Engineer: The target is a tetratricopeptide repeat domain-containing protein from Candidatus Nitrosotalea okcheonensis, possibly just one domain: MRLEQEFIKLNENTVELLSNKGSILAEKYGKISEALVCYNNALEINPDYVNALIGKGSCLATFGETKTAILFYNEALKIDPRNVDALIGKG

The starting nanobody, numbered sequentially, is: QVQLVESGGGSVQAGGSLRLSCAASGVISSISIVGWFRQAPGKQREFVAAISARGPDTYYADSVKGRFTITRDNAKNTMYLQMDSLKPEDTAVYYCNAKRWRRGFYFISYWGQGTQVTVSS

Here is the predicted structure of the unmutated complex.
């Protein structure tokens, strides 16, 4: 039981690190494809990780895939309905 | 806060070449990525190409890969799109775009006014 909680915590930390790496790649370096890989890897571990859903939407929007981007922003809003970043991304 | 001015559009025969320029001014130090979109009459705006603002990373839509080349001159704050082997379906208004990403999750887009490219058969 305590080992299960430690694995759950490790996965949460890994998801956060992957999402943060994606964000740095996109924002500081403009490396959108690499950012997208990081967000996808985070979502493989936690499909409901709000920051990775938003980040993936923003990467897709950068390539003009606006309809697909909106789907990911909407998924983020289902989990966190008042998320300002997802609302900005849709707007 | 960021102004983008396109130039280099015009008319050309199929198979010809054009080079578009996009000069940036204003608060440009935190721009993450710059690129080109295009819009033909009656169609939705579509992605053409992008380049990272500080690195060598380039991205191309499948429809232009191998024919278009995006480059950047940081000393002039100018981005270029070399368009070779032009086809009638490349006819569109071409828009320069710059994105300032914040917190890694959203961006503010800046757009130029557009430059017309017309390719006749």
């Amino acid at each position: 039981m305590r080992l299960e909680q430690e694995f759950i915590k490790l996965n949460e930390n890994t998801v956060e690190l992957l999402s943060n790496k994606g964000s740095i790649l996109a924002e500081k370096y403009g490396k959108i494809s690499e950012a997208l890989v990081c967000y996808n890897n985070a979502l493989e571990i936690n499909p409901d990780y709000v920051n990775a859903l938003i980040g993936k939407g923003s990467c897709l929007a950068t390539f003009g895939e606006t309809k697909t981007a909106i789907l990911f922003y909407n998924e983020a809003l289902k989990i966190d309905p008042r998320n300002v970043d997802a609302l900005i991304g849709k707007g | 806060q960021v102004q983008l001015v396109e130039s280099g559009g015009g008319s050309v025969q199929a198979g010809g070449s054009l080079r578009l320029s996009c000069a940036a001014s204003g608060v440009i130090s935190s721009i993450s990525i710059v690129g080109w979109f295009r819009q033909a009459p009656g169609k939705q705006r579509e992605f053409v190409a992008a380049i990272s603002a500080r690195g060598p990373d380039t991205y191309y839509a499948d429809s232009v890969k191998g024919r278009f080349t995006i480059t950047r001159d940081n000393a002039k704050n100018t981005m270029y799109l070399q368009m070779d082997s032009l086809k009638p379906e490349d006819t569109a208004v071409y828009y320069c775009n710059a994105k300032r990403w914040r917190r890694g999750f959203y961006f503010i887009s800046y757009w130029g006014q557009g430059t017309q490219v017309t390719v006749s058969s």

How does it sit?

Analyst: All structures and binding effects here are computed, not measured, and may be mistaken. In CDR3, Trp101 lies against the target's helical Ala26, Glu27, Ile32, Ser58 and Cys59. CDR1 and CDR2 meet the target from Glu27 to Ile32, while framework Phe47 and Phe37 cover target Phe63 and Gly64.

Engineer: What does G104M do in CDR3?

Analyst: Computed binding goes down sharply. Gly104's backbone hydrogen-bonds to target Glu27 and Tyr39, whereas the methionine variant has no reliable placement. There is probably no room for a long side chain.

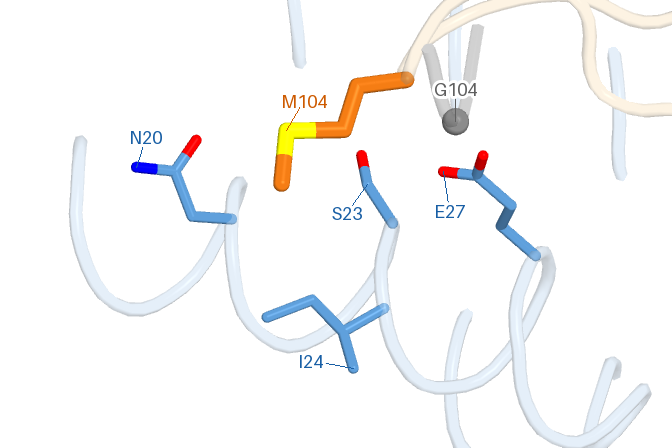
G104M, with the old residue gray, the new one orange, and target Ser23, Ile24 and Glu27 blue. The close-ups each come from a single predicted structure, whose polar contacts are dashed; the discussion ignores those that don't recur across predictions.

Engineer: And W101A?

Analyst: It is predicted to bind far more weakly, and no dependable pose emerges. A methyl group presumably cannot cover the target surface that tryptophan spans between Ala26 and Cys59.

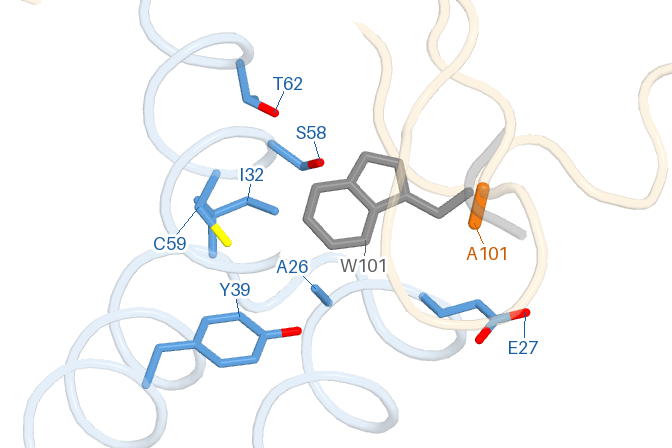
W101A beside target Ala26, Glu27, Ile32 and Ser58.

Engineer: What about S52D/Y59E/W101N?

Analyst: That trial is computed to be strongly unfavorable. In the incumbent, still the starting design, Ser52 touches target Gly30, and Tyr59 rests on target Ile32 and Phe63 while hydrogen-bonding to the Gly30 and Ile32 backbones. The variant cannot be placed confidently. Trading two aromatic rings for polar groups likely hurts, but no replacement is isolated.

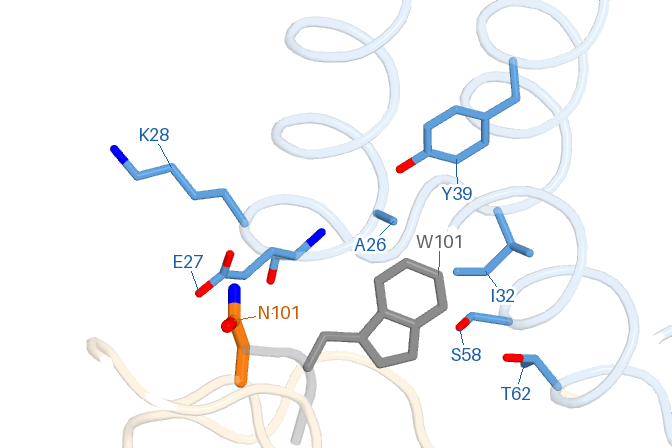
W101N laid onto the earlier pose, near target Ala26, Ile32 and Ser58.

Engineer: How does I33V/F105G fare?

Analyst: It is predicted to strengthen binding and becomes the incumbent. In CDR1, Val33 keeps target Ile32 and exchanges Thr62 for Gly30. In CDR3, Gly105 gives up packing against target Asn51 and Ile54 but retains the backbone hydrogen bond to Ser58. Binder Gly104 also loses its hydrogen bonds. These contacts don't explain the gain, and neither replacement can claim it alone.

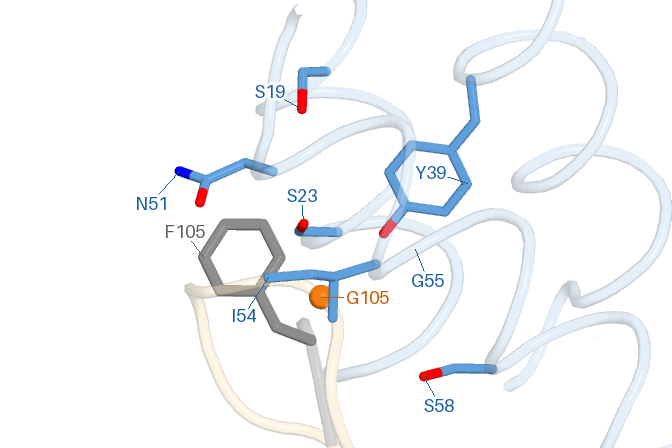
F105G with target Asn51, Ile54 and Ser58.

Engineer: What happens with S109D?

Analyst: Computed binding is essentially unchanged, so the incumbent stays. Neither residue at this CDR3 position makes lasting contact with the target, which may be why the charge is tolerated.

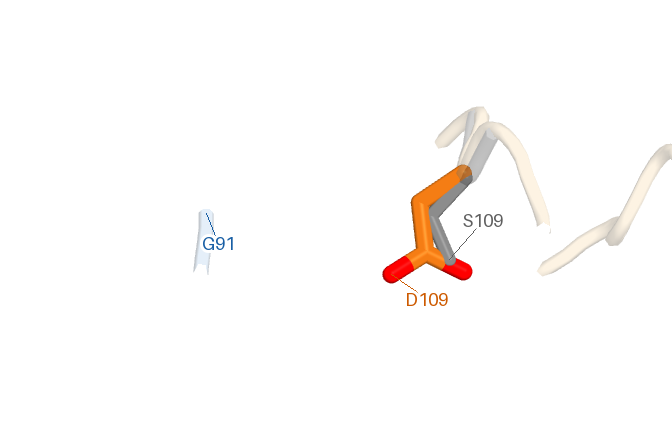
S109D with target Gly91.

Engineer: And W101F?

Analyst: Computed binding goes up, and Phe101 is carried forward. It still meets target Ala26, Glu27, Ile32 and Ser58, though not Cys59. Given the alanine result, this patch seems to want an aromatic ring, with the smaller one perhaps fitting more easily.

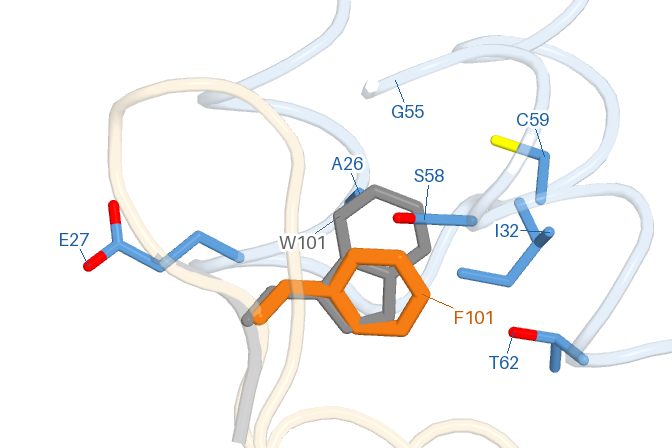
W101F against target Ala26, Glu27, Ile32 and Ser58.

Engineer: What does S32R/S52T/Y106F give?

Analyst: It is far inferior by the score, with no trustworthy pose. The incumbent's CDR1 Ser32 lies against target Glu27 and hydrogen-bonds to its backbone, Ser52 meets target Gly30, and CDR3 Tyr106 only grazes target Ile54 and Ser58. Crowding at either serine's position is plausible, though unproven.

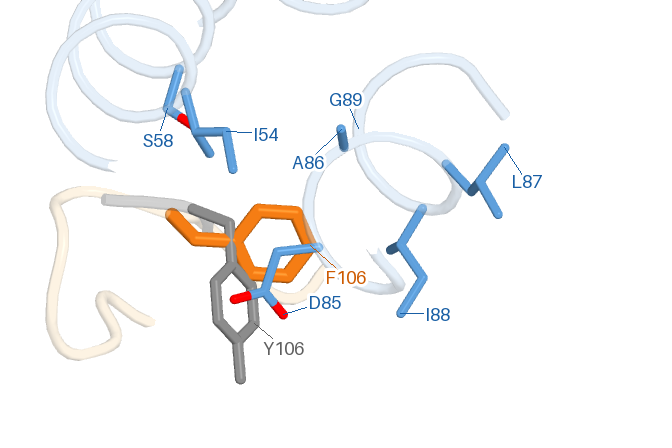
Y106F near target Ile54, Ser58, Asp85 and Ile88.

Engineer: How about K99V in CDR3?

Analyst: This replacement is predicted to weaken binding. Lysine's long chain rests on target Thr62, which the shorter valine hardly reaches. Binder Phe101 picks up target Cys59, apparently without compensating.

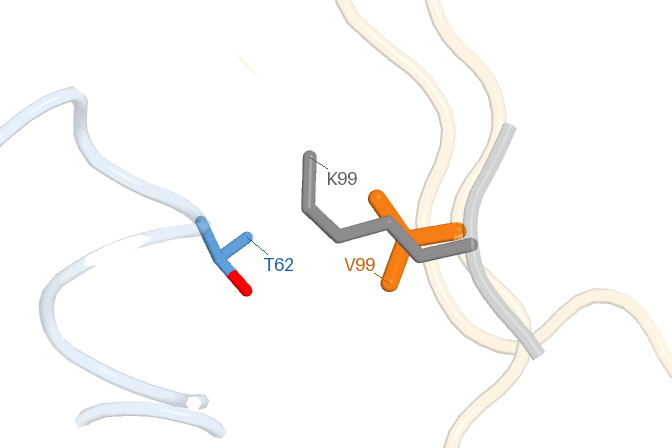
K99V beside target Thr62.

Engineer: And S32D/V33I/S52Y?

Analyst: Computed binding falls steeply. The incumbent's residues here meet target Glu27, Gly30 and Ile32, while the variant's placement is uncertain. Aspartate could repel Glu27, and tyrosine could crowd Gly30, but their effects can't be separated.

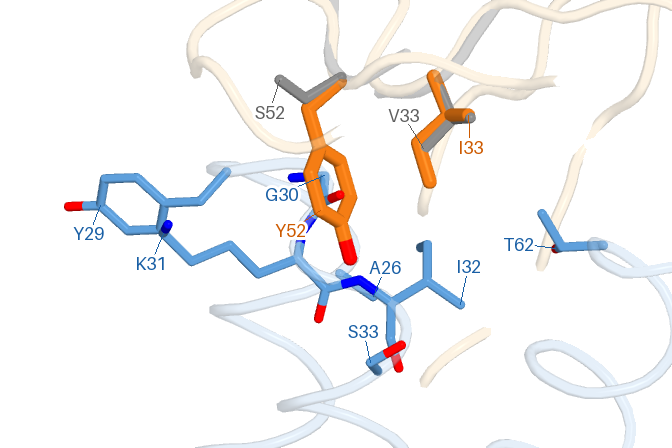
S52Y and V33I laid onto the earlier pose, near target Gly30, Lys31 and Ile32.

Engineer: What comes of D57E/F101W/S109D?

Analyst: The combination is computed to be unfavorable. In CDR2, Glu57 keeps the salt bridge to target Lys31 and adds packing, while Arg54 gains contacts with target Glu27 and Lys28. Trp101 reaches target Cys59, and Asp109 stays unengaged. The added contacts don't explain the decline, although undoing W101F is a reasonable suspect.

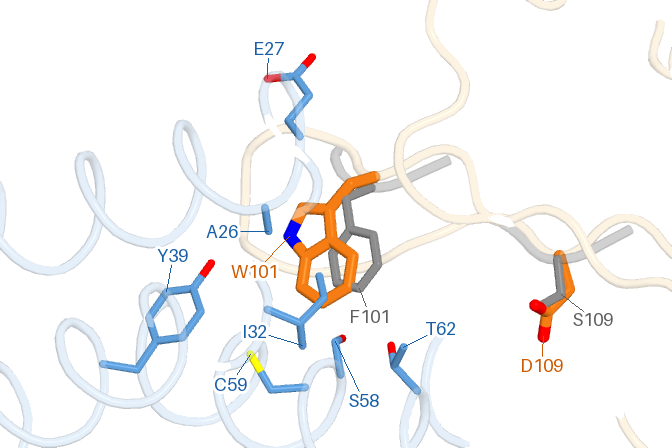
F101W and S109D, with target Ala26, Ile32, Ser58 and Cys59.

Engineer: What about K99V/R100S/F107A, all in CDR3?

Analyst: This variant is predicted to bind more tightly and becomes the incumbent. Phe107's packing against target Ser58 and Ala61 gives way to a hydrogen bond from Ala107's backbone to Ser58. Val99 only brushes target Thr62, position 100 has no stable contact either way, and Phe101 gains target Cys59. Since K99V alone is unfavorable, the benefit probably involves R100S, F107A or both.

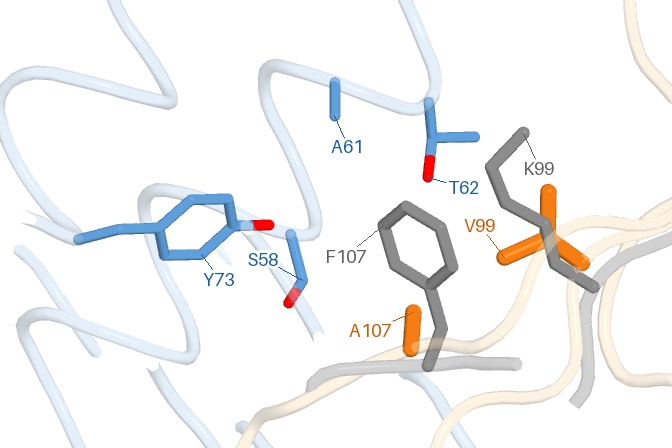
F107A and K99V near target Ser58, Ala61 and Thr62.

Engineer: How does V33I/F101W/G105F compare?

Analyst: It is inferior by the score. Ile33 trades target Gly30 and Ile32 for Thr62, and Trp101 covers the same residues as phenylalanine. Phe105 adds packing against target Asn51 and Ile54 and a backbone hydrogen bond with Gly55, while binder Gly104 bonds to target Ser23, Glu27 and Tyr39. However, binder Arg103 loses the salt bridge it makes to target Glu27 in the incumbent, which may outweigh those additions.

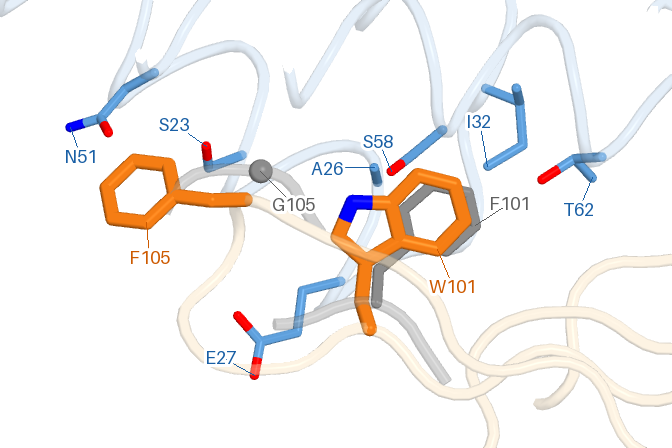
F101W and G105F with target Glu27, Ile32, Asn51 and Ser58.

Engineer: And S32T?

Analyst: Computed binding goes down. Threonine still touches target Glu27 but loses the hydrogen bond to its backbone. Binder Arg54 also loses its bond to target Lys28, though Phe101 gains target Thr62. The extra methyl may disturb the hydroxyl's alignment.

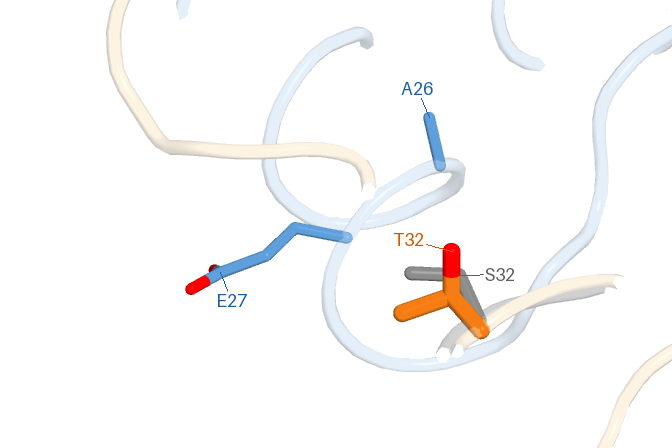
S32T beside target Ala26 and Glu27.

Engineer: What does S32F do?

Analyst: It is predicted to weaken binding greatly, leaving no credible pose. Phenylalanine lacks the hydroxyl that bonds to target Glu27's backbone and is probably too bulky here.

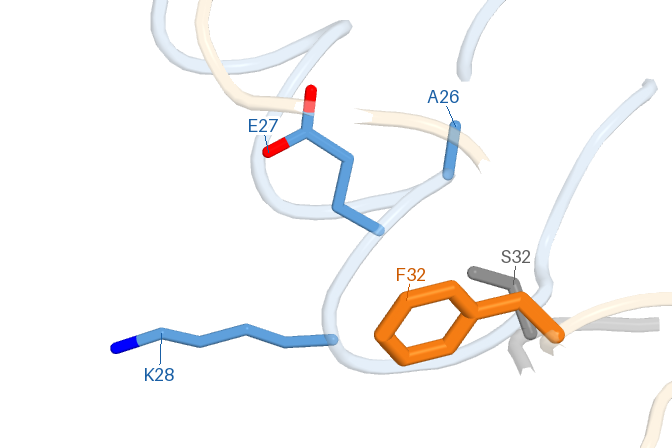
S32F near target Ala26, Glu27 and Lys28.

Engineer: And S52A?

Analyst: Predicted binding stays about level, and the incumbent keeps Ser52. Alanine sits against target Gly30 just as serine does, suggesting that the hydroxyl is dispensable.

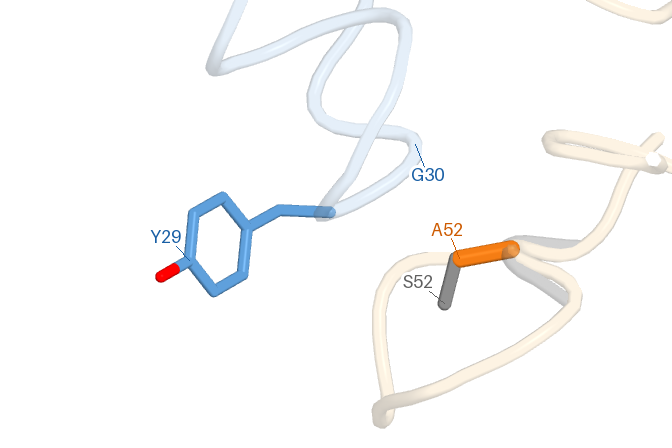
S52A beside target Tyr29 and Gly30.

Engineer: How does S32G/G105A fare?

Analyst: The pair is computed to be highly unfavorable. Gly32 loses the hydrogen bond to target Glu27 and merely skims that region. Ala105 touches target Asp85 instead of bonding to Ser58. The binder gains packing against target Ser23, Thr62 and Tyr73, but its Arg103 loses the Glu27 salt bridge. Lost polar contacts may be responsible, through either replacement or both.

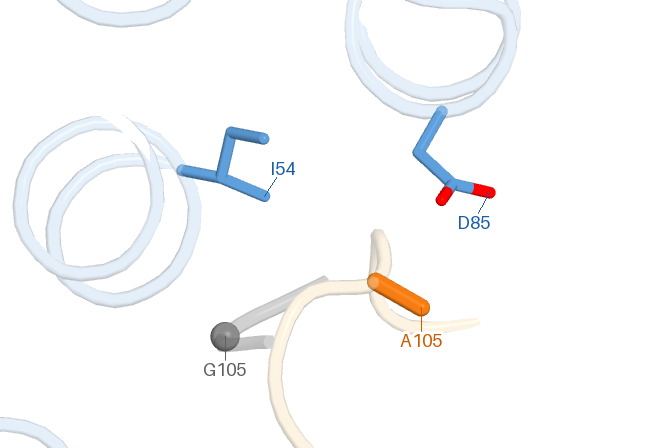
G105A, with the old binder laid onto the new pose, near target Ile54 and Asp85.

Engineer: Which design comes out best?

Analyst: The one carrying I33V/K99V/R100S/W101F/F105G/F107A, which has a confidently modelled interface and is predicted to bind far more tightly than the start: QVQLVESGGGSVQAGGSLRLSCAASGVISSISVVGWFRQAPGKQREFVAAISARGPDTYYADSVKGRFTITRDNAKNTMYLQMDSLKPEDTAVYYCNAVSFRRGGYAISYWGQGTQVTVSS

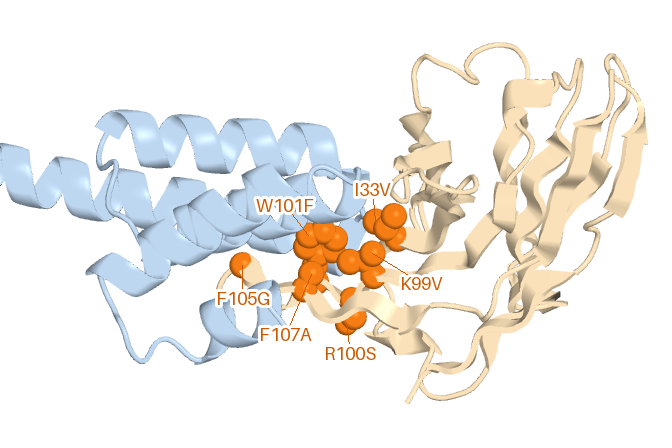
The whole final complex, with the target pale blue, the binder pale orange and side chains that differ from the start as orange spheres.

Engineer: So what does this target want from a binder?

Analyst: The predictions favor an aromatic ring at binder position 101, phenylalanine over tryptophan, against target Ala26, Glu27, Ile32, Ser58 and Cys59. They favor serine at 32, hydrogen-bonded to target Glu27's backbone, and a small serine or alanine at 52. Val33 against target Gly30 and Ile32, and little Gly105 and Ala107 offering their backbones to target Ser58, are supported only in combinations.

Around these, the favored design keeps Tyr59 and Phe47 on target Phe63, Phe37 on target Gly64, and Tyr106 on target Asp85 and Ile88. Its Asp57 and Arg103 form salt bridges with target Lys31 and Glu27, and its Arg54 bonds to target Lys28's backbone, though none of these is tested alone.

The predictions argue against removing the ring at 101, putting methionine at 104, enlarging Ser32, or shortening Lys99 to valine by itself. They also warn against chasing extra contacts, since several variants that add them are computed to bind more weakly.